Designing a minibinder for a Desulfovibrionales endonuclease-like protein

The surface in question is a patch of helices and neighboring loops on a PD-(D/E)XK endonuclease-like domain-containing protein from Desulfovibrionales. It offers a mixture of aromatic, polar and charged side chains to a 73-residue minibinder of three helices. All structures and binding outcomes described here come from a computer model, and none has been measured.

Target sequence, possibly one domain of the protein: MKILSITQLPVQPEFDFPTFLFLSQIEELGPRDMIAVLDVWEKWLPLLKVYKLGDRKEHVVVFLESEVEDQVDEIWKQSPSEGFKHEAIAQTMIMGTLKALMPELGEKQCAPVPEPTKPLCRTLEKIGLNLQDSGALDRKYATITPYPHRYGCERCHLKDSCIKNMNLDLGGIMKSQPKAE

Starting binder: MSVMQQILAVLDEMDRVIARLEAARGSGSPAAERELAELKRLFRQLLRLARQLYPPGSAQYRSFERGYEHVQA

In silico complex, binder last:
């Protein structure tokens, strides 16, 4: 049974206020709200997992342990507005982690869909993740993308797909669909 | 009003309906059924708005769907 190598990467994302404000649609944070958001961020940082999955096609998987999504689901039951805000914190952490791993991606980089090979799927199962038939992971706050694509020529061969897939407008104006050619 | 502003307004109204539903359930009144129906209506409106910003298969859209499924229970 073939599996890919699994290497934990030491990553500490910085809290990106502009990304959080965009995702949560808050114009500005007051001091109490800022403290509350950062308290949640600090509690969730130990639950962040970052692994390099190495074989012919290397990937990085970034995810928060299921405890995070369980907490958010419970919050949703009591306050959908707080649930939405907490979703934004989790998404900010995932995006900040990707930015820390691959600074060349910038704010508009692609998140390419992984090829669901048997070795990749088995490897993900070893770290508690399942790749569903849709190509999505079975963890709400998770992403998988090619790695390392940094600082050079390897990025060029993904240029066309990166632009189309990663050009989600963080301002919330653009749809994910590509424009007509 | 932008689609996102409409979403936030729906979320705020859902917060209020949930508070009324919890109060009505404690009293065991027909008002609880009315509030639950209103919450389900608001969730459908929320999903309609969210579809304009997020693909249905995305993690963001699925979060809204999970909220709706919890209300159905």
């Amino acid at each position: 049974m073939k599996i890919l190598s699994i290497t934990q990467l030491p990553v500490q994302p910085e809290f990106d206020f502009p990304t959080f404000l965009f995702l949560s649609q808050i114009e500005e944070l007051g001091p109490r709200d800022m403290i509350a958001v950062l308290d949640v961020w600090e509690k969730w940082l130990p639950l962040l997992k970052v692994y390099k999955l190495g074989d012919r096609k290397e990937h990085v998987v970034v995810f928060l342990e299921s405890e995070v999504e369980d907490q958010v689901d419970e919050i949703w039951k009591q306050s959908p507005s707080e649930g939405f805000k907490h979703e934004a914190i989790a998404q900010t952490m995932i995006m900040g982690t990707l930015k820390a791993l691959m600074p060349e991606l910038g704010e508009k980089q692609c998140a390419p869909v992984p090829e669901p090979t048997k070795p990749l799927c088995r490897t993900l199962e070893k770290i508690g993740l399942n790749l569903q038939d849709s190509g999505a992971l079975d963890r709400k706050y998770a992403t998988i993308t090619p790695y390392p694509h940094r600082y050079g020529c390897e990025r060029c061969h993904l240029k066309d797909s990166c632009i189309k897939n990663m050009n989600l407008d963080l301002g919330g104006i653009m749809k994910s669909q590509p424009k007509a050619e | 009003m932008s689609v996102m502003q409409q979403i936030l307004a729906v979320l705020d109204e859902m917060d209020r309906v949930i508070a009324r539903l919890e109060a009505a359930r404690g009293s065991g009144s027909p008002a609880a059924e009315r509030e639950l129906a209103e919450l389900k209506r608001l969730f459908r409106q929320l999903l309609r708005l969210a579809r304009q910003l997020y693909p249905p298969g995305s993690a963001q859209y699925r979060s809204f769907e999970r909220g709706y499924e919890h209300v159905q229970a």

Every edit is in the binder, and each mutant is built on the running best and compared with it. The starting design is the first running best. The model cannot place it on the target with confidence, so its residues have no dependable contacts to report.

What does p.Ala59Pro do? It replaces a small side chain at the start of the binder's third helix with a rigid ring.

Result: Predicted affinity is about the same, and the edit is not kept. Proline is often tolerated in the first turn of a helix, but here it does not give the binder a definite position.

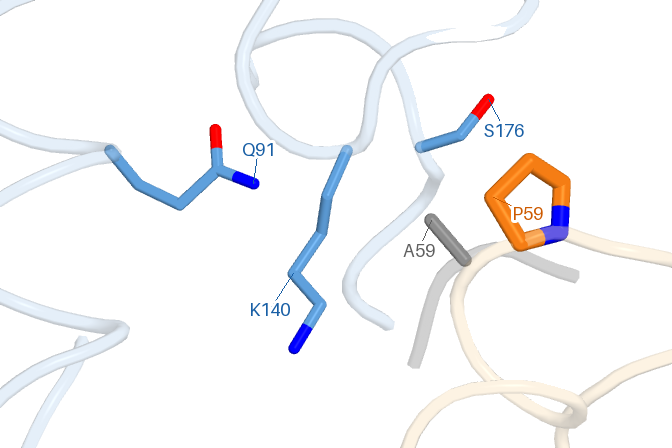
The p.Ala59Pro site with target Gln91, Lys140 and Ser176, showing the old side chain in gray, the new one in orange and target residues in blue. Throughout, dashed lines are the polar contacts of just the one model drawn; only those that persist from model to model count as bonds in the text.

How does p.His70Tyr fare? This puts a larger aromatic ring near the far end of the third helix.

Result: The mutant is level with the running best by the score and is set aside. Its placement remains uncertain, so no contact can be assigned to the tyrosine.

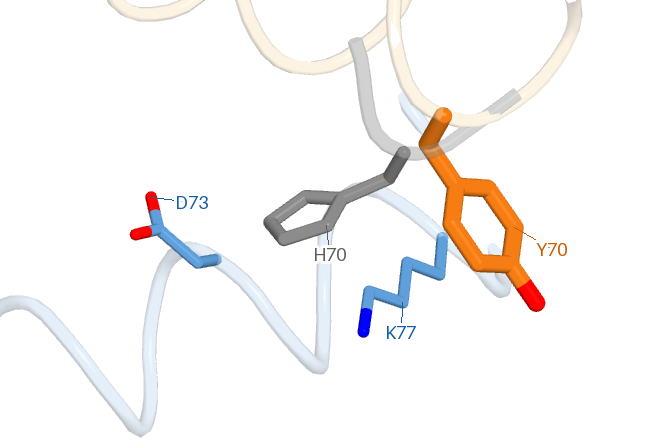
The p.His70Tyr site with target Asp73 and Lys77.

What follows from p.Tyr54Phe? The edit removes a hydroxyl group from a ring in the loop between the binder's second and third helices.

Result: The complex is predicted to be about as stable as before, and the edit is not kept. A more hydrophobic ring is not enough by itself to settle the binder on the target.

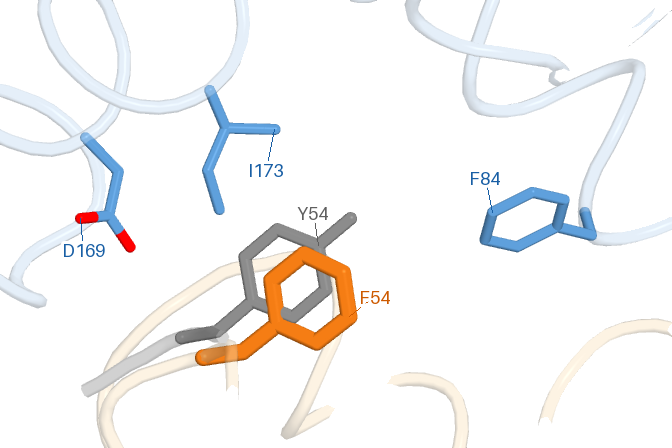
The p.Tyr54Phe site with target Phe84, Asp169 and Ile173.

What happens with p.Ile18Met, p.Ser63Asp and p.Phe64Glu together? The first helix gains a more flexible side chain, and the third gains two acids.

Result: The combination is computed to be unfavorable and is dropped. There is still no reliable binding mode. Trading a hydrophobic ring for a charge could weaken packing, but no single edit can be blamed.

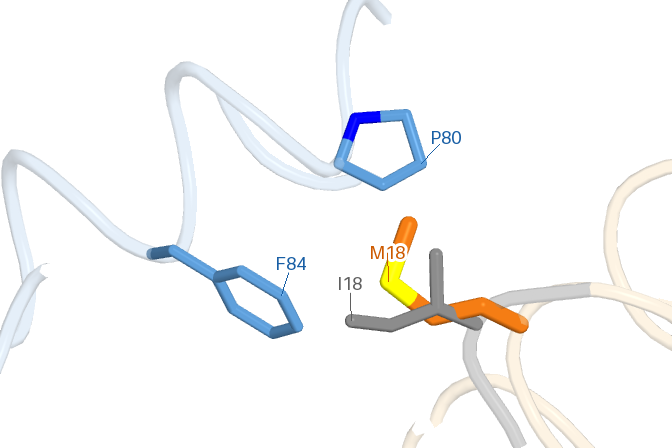
The p.Ile18Met site with target Pro80 and Phe84, the old binder superimposed on the new pose.

What is the effect of p.His70Ser? The ring in the third helix now gives way to a small polar group.

Result: Predicted affinity hardly moves, and the starting design stays. Neither a larger nor a smaller residue at this position helps the model to place the binder.

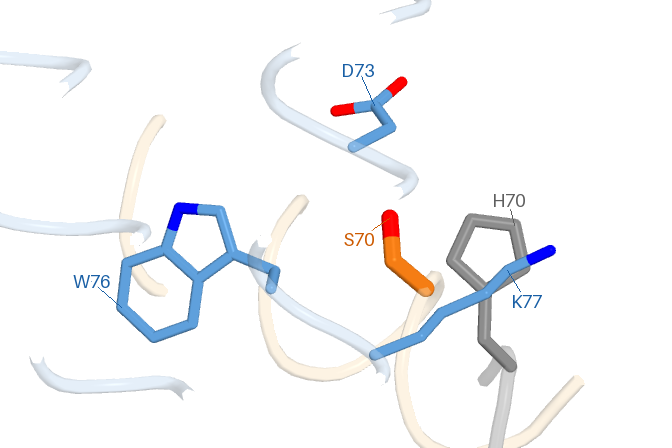
The p.His70Ser site with target Asp73, Trp76 and Lys77.

How do p.Leu11Lys, p.Pro55Asp and p.Ala59Tyr act in combination? They put a positive charge in the first helix, an acid in the loop and a bulky ring at the start of the third helix.

Result: This mutant is inferior by the score and is discarded. Its position on the target is also uncertain, so contacts cannot explain the decline.

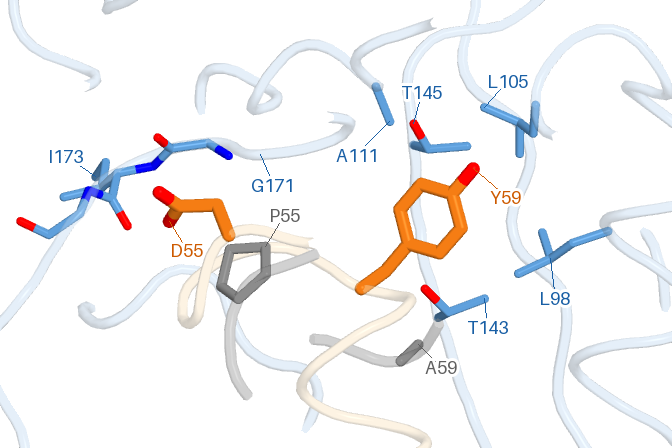
The p.Ala59Tyr and p.Pro55Asp sites with target residues including Thr143, Ile173 and Met174, the old binder superimposed on the new pose.

What comes of joining p.Tyr54Phe, p.Gly57Asp and p.Ala59Pro? All three lie in or just after the loop leading to the third helix, and the middle one replaces a flexible glycine with an acid.

Result: Predicted affinity rises sharply, and all three edits enter the running best. The binder now has a confident placement. Its Pro59 rests against target Gln91, Lys140 and Tyr141, its Asp57 lies against target Ala136, and its Phe54 grazes target Met174. Losing a glycine and gaining a proline may stiffen this turn into a shape that fits. The edits at 54 and 59 did little singly, which suggests that Asp57 matters, but it is not tested alone and may need its partners.

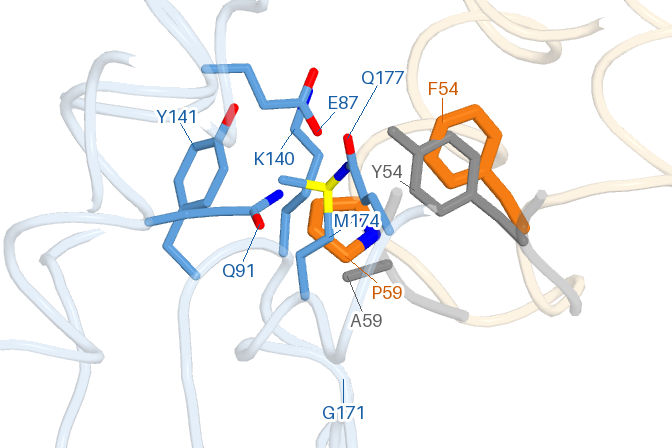
The p.Ala59Pro and p.Tyr54Phe sites with target residues including Gln91, Lys140, Tyr141 and Met174.

What does p.Leu53Phe do? Leu53, at the end of the binder's second helix, lies against target Pro178.

Result: The edit is predicted to stabilize the complex greatly and is carried forward. Phe53 sits against target Met174 instead. A flat ring is a good partner for methionine's flexible, sulfur-containing side chain, which may account for some of the gain.

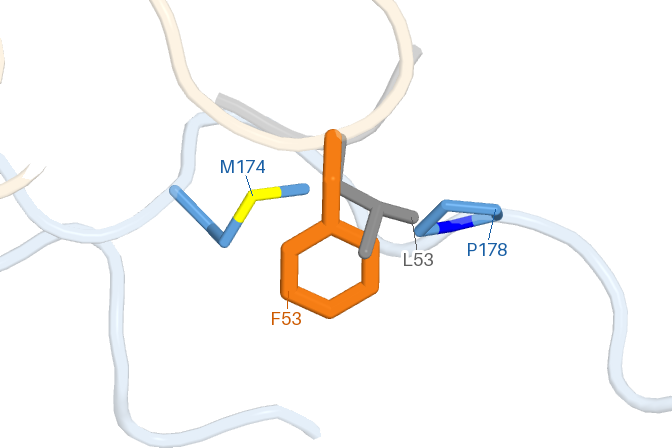
The p.Leu53Phe site with target Met174 and Pro178.

How does p.Pro59Lys fare? The binder's Pro59 nestles against target Gln91, Lys140 and Tyr141, and lysine is long, flexible and positive.

Result: Predicted affinity falls steeply, so proline stays. The model can no longer place the binder reliably. Lysine probably loosens the turn and may be repelled by target Lys140.

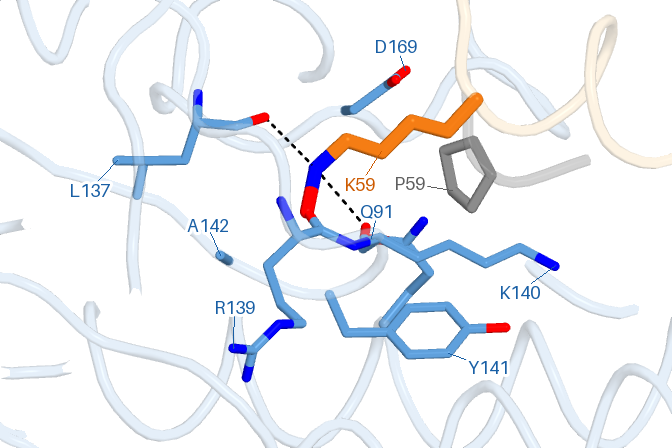
The p.Pro59Lys site with target residues including Gln91, Arg139, Lys140 and Tyr141.

What happens with p.Ser2Lys, p.Asp15Ser and p.Phe64Tyr? The binder's Ser2 has no lasting contact. Its Asp15, in the first helix, hydrogen-bonds to target Ser79 and Ser81, including the backbone of Ser81. Its Phe64, in the third helix, lies against target Trp76 and Phe84.

Result: The set is computed to be strongly unfavorable and is rejected. The binding mode becomes uncertain. Serine may be too short to replace the aspartate's bonds, and tyrosine may push a hydroxyl into a hydrophobic patch, but these effects cannot be separated.

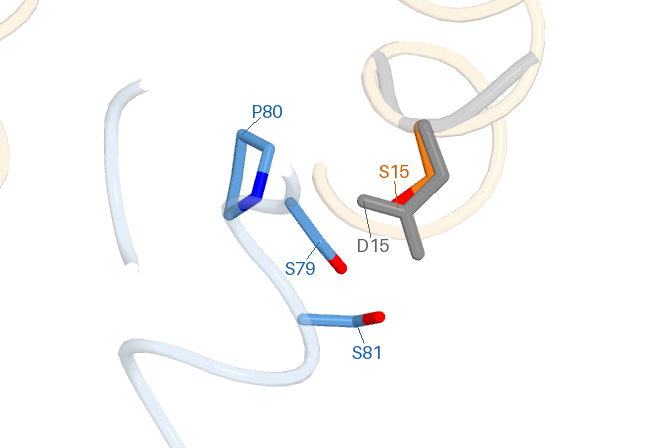
The p.Asp15Ser site with target Ser79, Pro80 and Ser81, the mutant superimposed on the earlier pose.

What follows from p.Leu11Val, p.Gln52Val and p.Ser63Glu? The binder's Leu11 contacts target Trp76, Pro80, Ser81 and Phe84, while its Gln52, in the second helix, only brushes target Pro178. Its Ser63 sits against target Trp76 and hydrogen-bonds to target Glu87 and Lys140.

Result: The mutant is far inferior by the score, has no dependable placement and is dropped. Valine could leave a gap where leucine reached the target, and glutamate could crowd the serine's site and repel target Glu87. Any of the three edits may contribute.

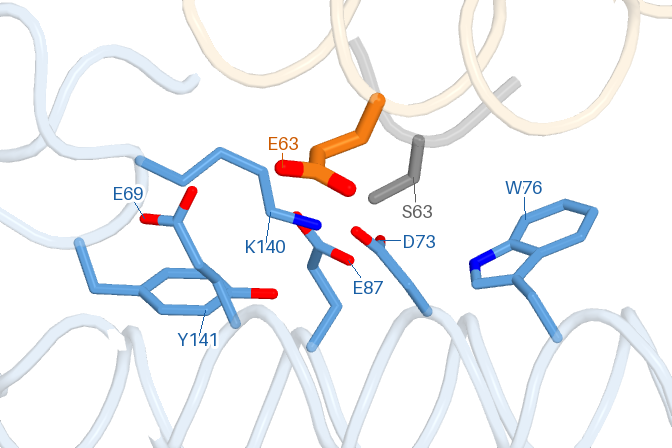
The p.Ser63Glu site with target residues including Trp76, Glu87 and Lys140, the mutant superimposed on the earlier pose.

What is the effect of p.Asp15Glu, p.Leu46Ala and p.Arg62Ala? The binder's Asp15 bonds to target Ser79 and Ser81, and its Leu46, in the second helix, touches target Trp76. Its Arg62, in the third helix, hydrogen-bonds to the backbone of target Leu137 and lies along target Lys140.

Result: These edits are predicted to destabilize the complex severely and are not kept. No clear binding mode survives. The alanines remove side chains that touched the target, and glutamate may overshoot the serines despite keeping the charge. The share of each is unknown.

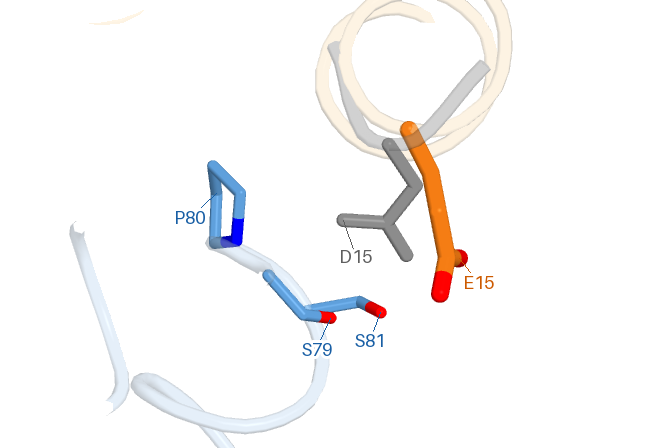
The p.Asp15Glu site with target Ser79, Pro80 and Ser81, the mutant superimposed on the earlier pose.

How do p.Leu8Ile, p.Leu11Asn and p.Phe53Tyr act together? The binder's Leu8, in the first helix, meets target Gln25 and Phe84. Its Leu11 covers the patch around target Trp76 and Phe84, and its Phe53 meets target Met174.

Result: There is a large fall in predicted affinity, and the running best stands. The placement again becomes unreliable. A polar asparagine on a largely hydrophobic patch is a plausible cause, although the reshaped residue 8 and the added hydroxyl at 53 could also matter.

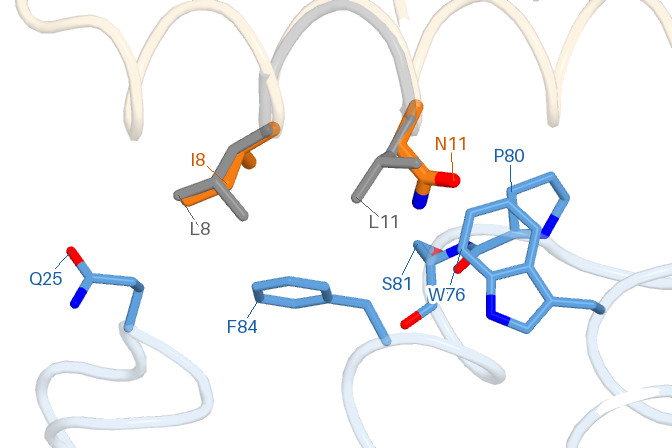
The p.Leu11Asn and p.Leu8Ile sites with target Gln25, Trp76, Pro80, Ser81 and Phe84, the mutant superimposed on the earlier pose.

What does p.Arg51Glu do? It reverses a charge in the binder's second helix, where Arg51 makes no regular contact with the target.

Result: The edit is computed to be favorable and joins the running best. Glu51 also stays clear of the target, but the binder's Pro59 gains a contact with target Glu87. The benefit seems indirect, perhaps arising from a shift in the binder's charge balance.

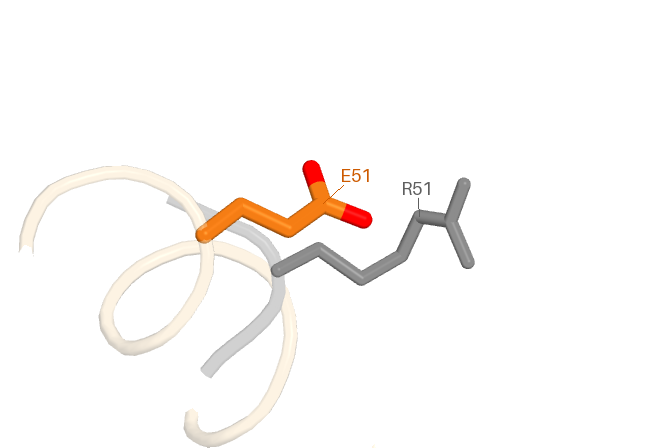
The p.Arg51Glu site, with no target residue near enough to be drawn.

What comes of p.Lys40Gln, p.Pro55Gly and p.His70Tyr? The binder's Lys40, in the second helix, has no consistent target partner. Its Pro55 lightly touches target Ile163, and its His70 rests on target Lys77.

Result: The trio is predicted to destabilize the complex heavily and is discarded. The model loses confidence in where the binder sits. Glycine could loosen the loop, but this mutant alone cannot identify the cause.

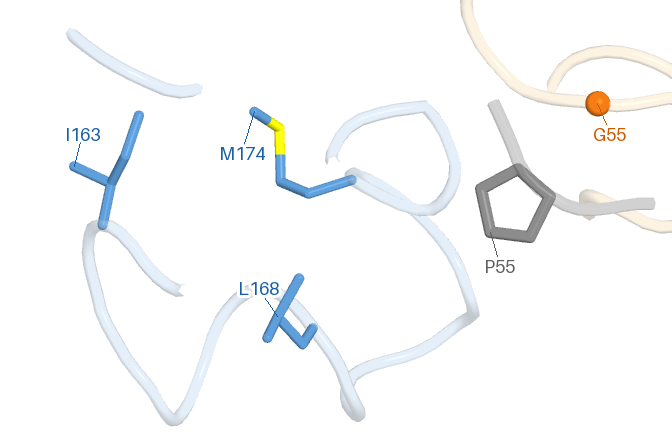
The p.Pro55Gly site with target Ile163, Leu168 and Met174.

How does p.Ser27Ala fare? It removes a hydroxyl at the end of the binder's first helix, where Ser27 makes no lasting target contact.

Result: The change is computed to be neutral and is not adopted. Ala27 stays away from the interface too. The binder's Phe53 picks up contacts with target Met174 and Gln177, without a clear benefit.

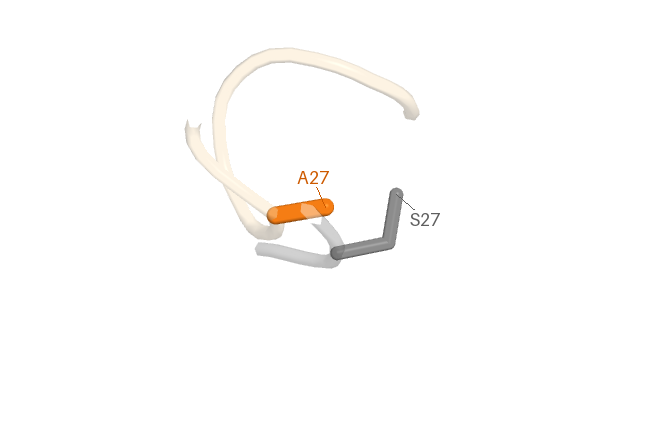
The p.Ser27Ala site, with no target residue near enough to be drawn.

What happens with p.Lys40Gln alone? It neutralizes a positive side chain of the binder that has no regular target contact.

Result: Predicted affinity falls, so lysine stays. Gln40 does not engage the target either, and the binder's Pro59 loses its contact with target Glu87. Local contacts do not explain this, but it shows that removing positive charge is no general recipe.

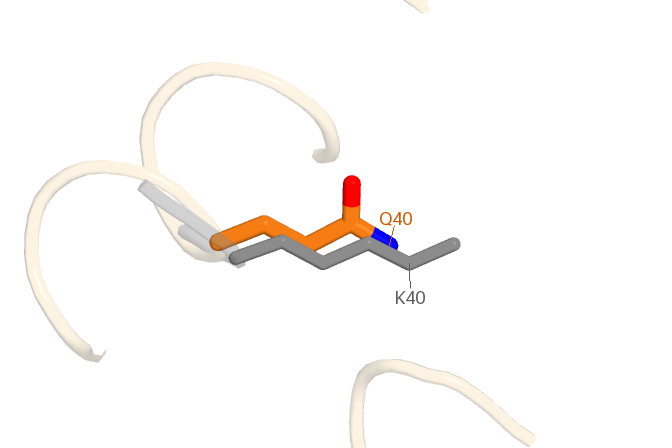
The p.Lys40Gln site, with no target residue near enough to be drawn.

What happens with p.Pro55Gly alone? The binder's Pro55 sits in the loop before the third helix and just grazes target Ile163.

Result: The mutant is far inferior by the score and is rejected. This edit is enough to erase the confident placement, so it could explain much of the loss in the triple mutant that contained it. With so little contact to lose, proline probably serves by holding the loop in shape.

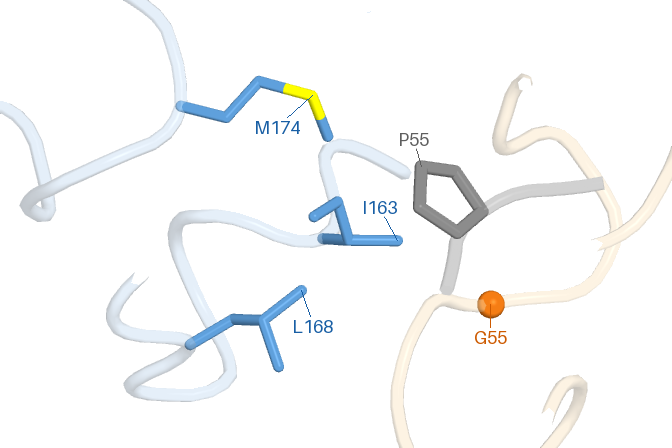
The p.Pro55Gly site with target Ile163, Leu168 and Met174, the mutant superimposed on the earlier pose.

The best design overall carries p.Arg51Glu, p.Leu53Phe, p.Tyr54Phe, p.Gly57Asp and p.Ala59Pro. It is far superior to the start by the score, and its predicted interface is confident.

Final binder: MSVMQQILAVLDEMDRVIARLEAARGSGSPAAERELAELKRLFRQLLRLAEQFFPPDSPQYRSFERGYEHVQA

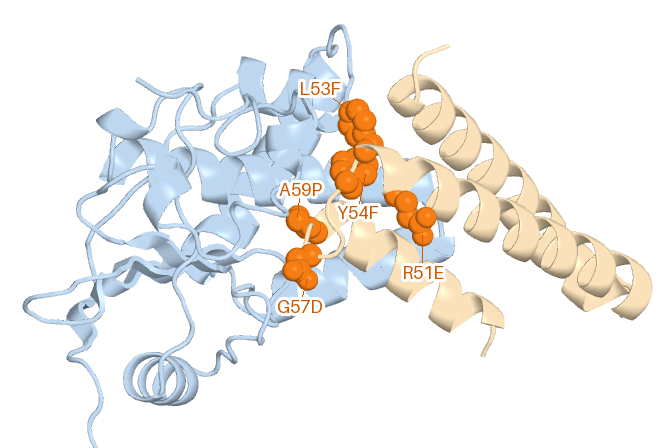
The whole final complex, with the target in pale blue, the binder in pale orange and side chains that differ from the start as orange spheres.

For this target, the predictions favor hydrophobic cover over its Trp76, Pro80 and Phe84. The binder supplies this with Met4, Leu8, Leu11, Met14 and Ile18 from the first helix, Phe43 and Leu46 from the second, Phe54 from the loop and Phe64 from the third.

Polar partners surround that core. The binder's Asp15 bonds to target Ser79 and Ser81, its Asp57 to target Ser134, and its small Ser63 to target Glu87 and Lys140. Its Arg62 bonds to target Gln132 and the backbone of Leu137, and its Arg66 forms salt bridges with target Glu69 and Asp73. Mutants that alter Leu11, Asp15, Ser63 or Phe64 are all computed to be unfavorable, though each carries other edits too.

The clearest single-edit evidence favors proline at binder positions 55 and 59 and phenylalanine at 53, although that ring has no steady contact in the final model. Away from the interface, the predictions prefer Glu51 and Lys40 for reasons that remain unclear. They argue against glycine at 55, lysine at 59 and, more tentatively, smaller or polar replacements in the hydrophobic core.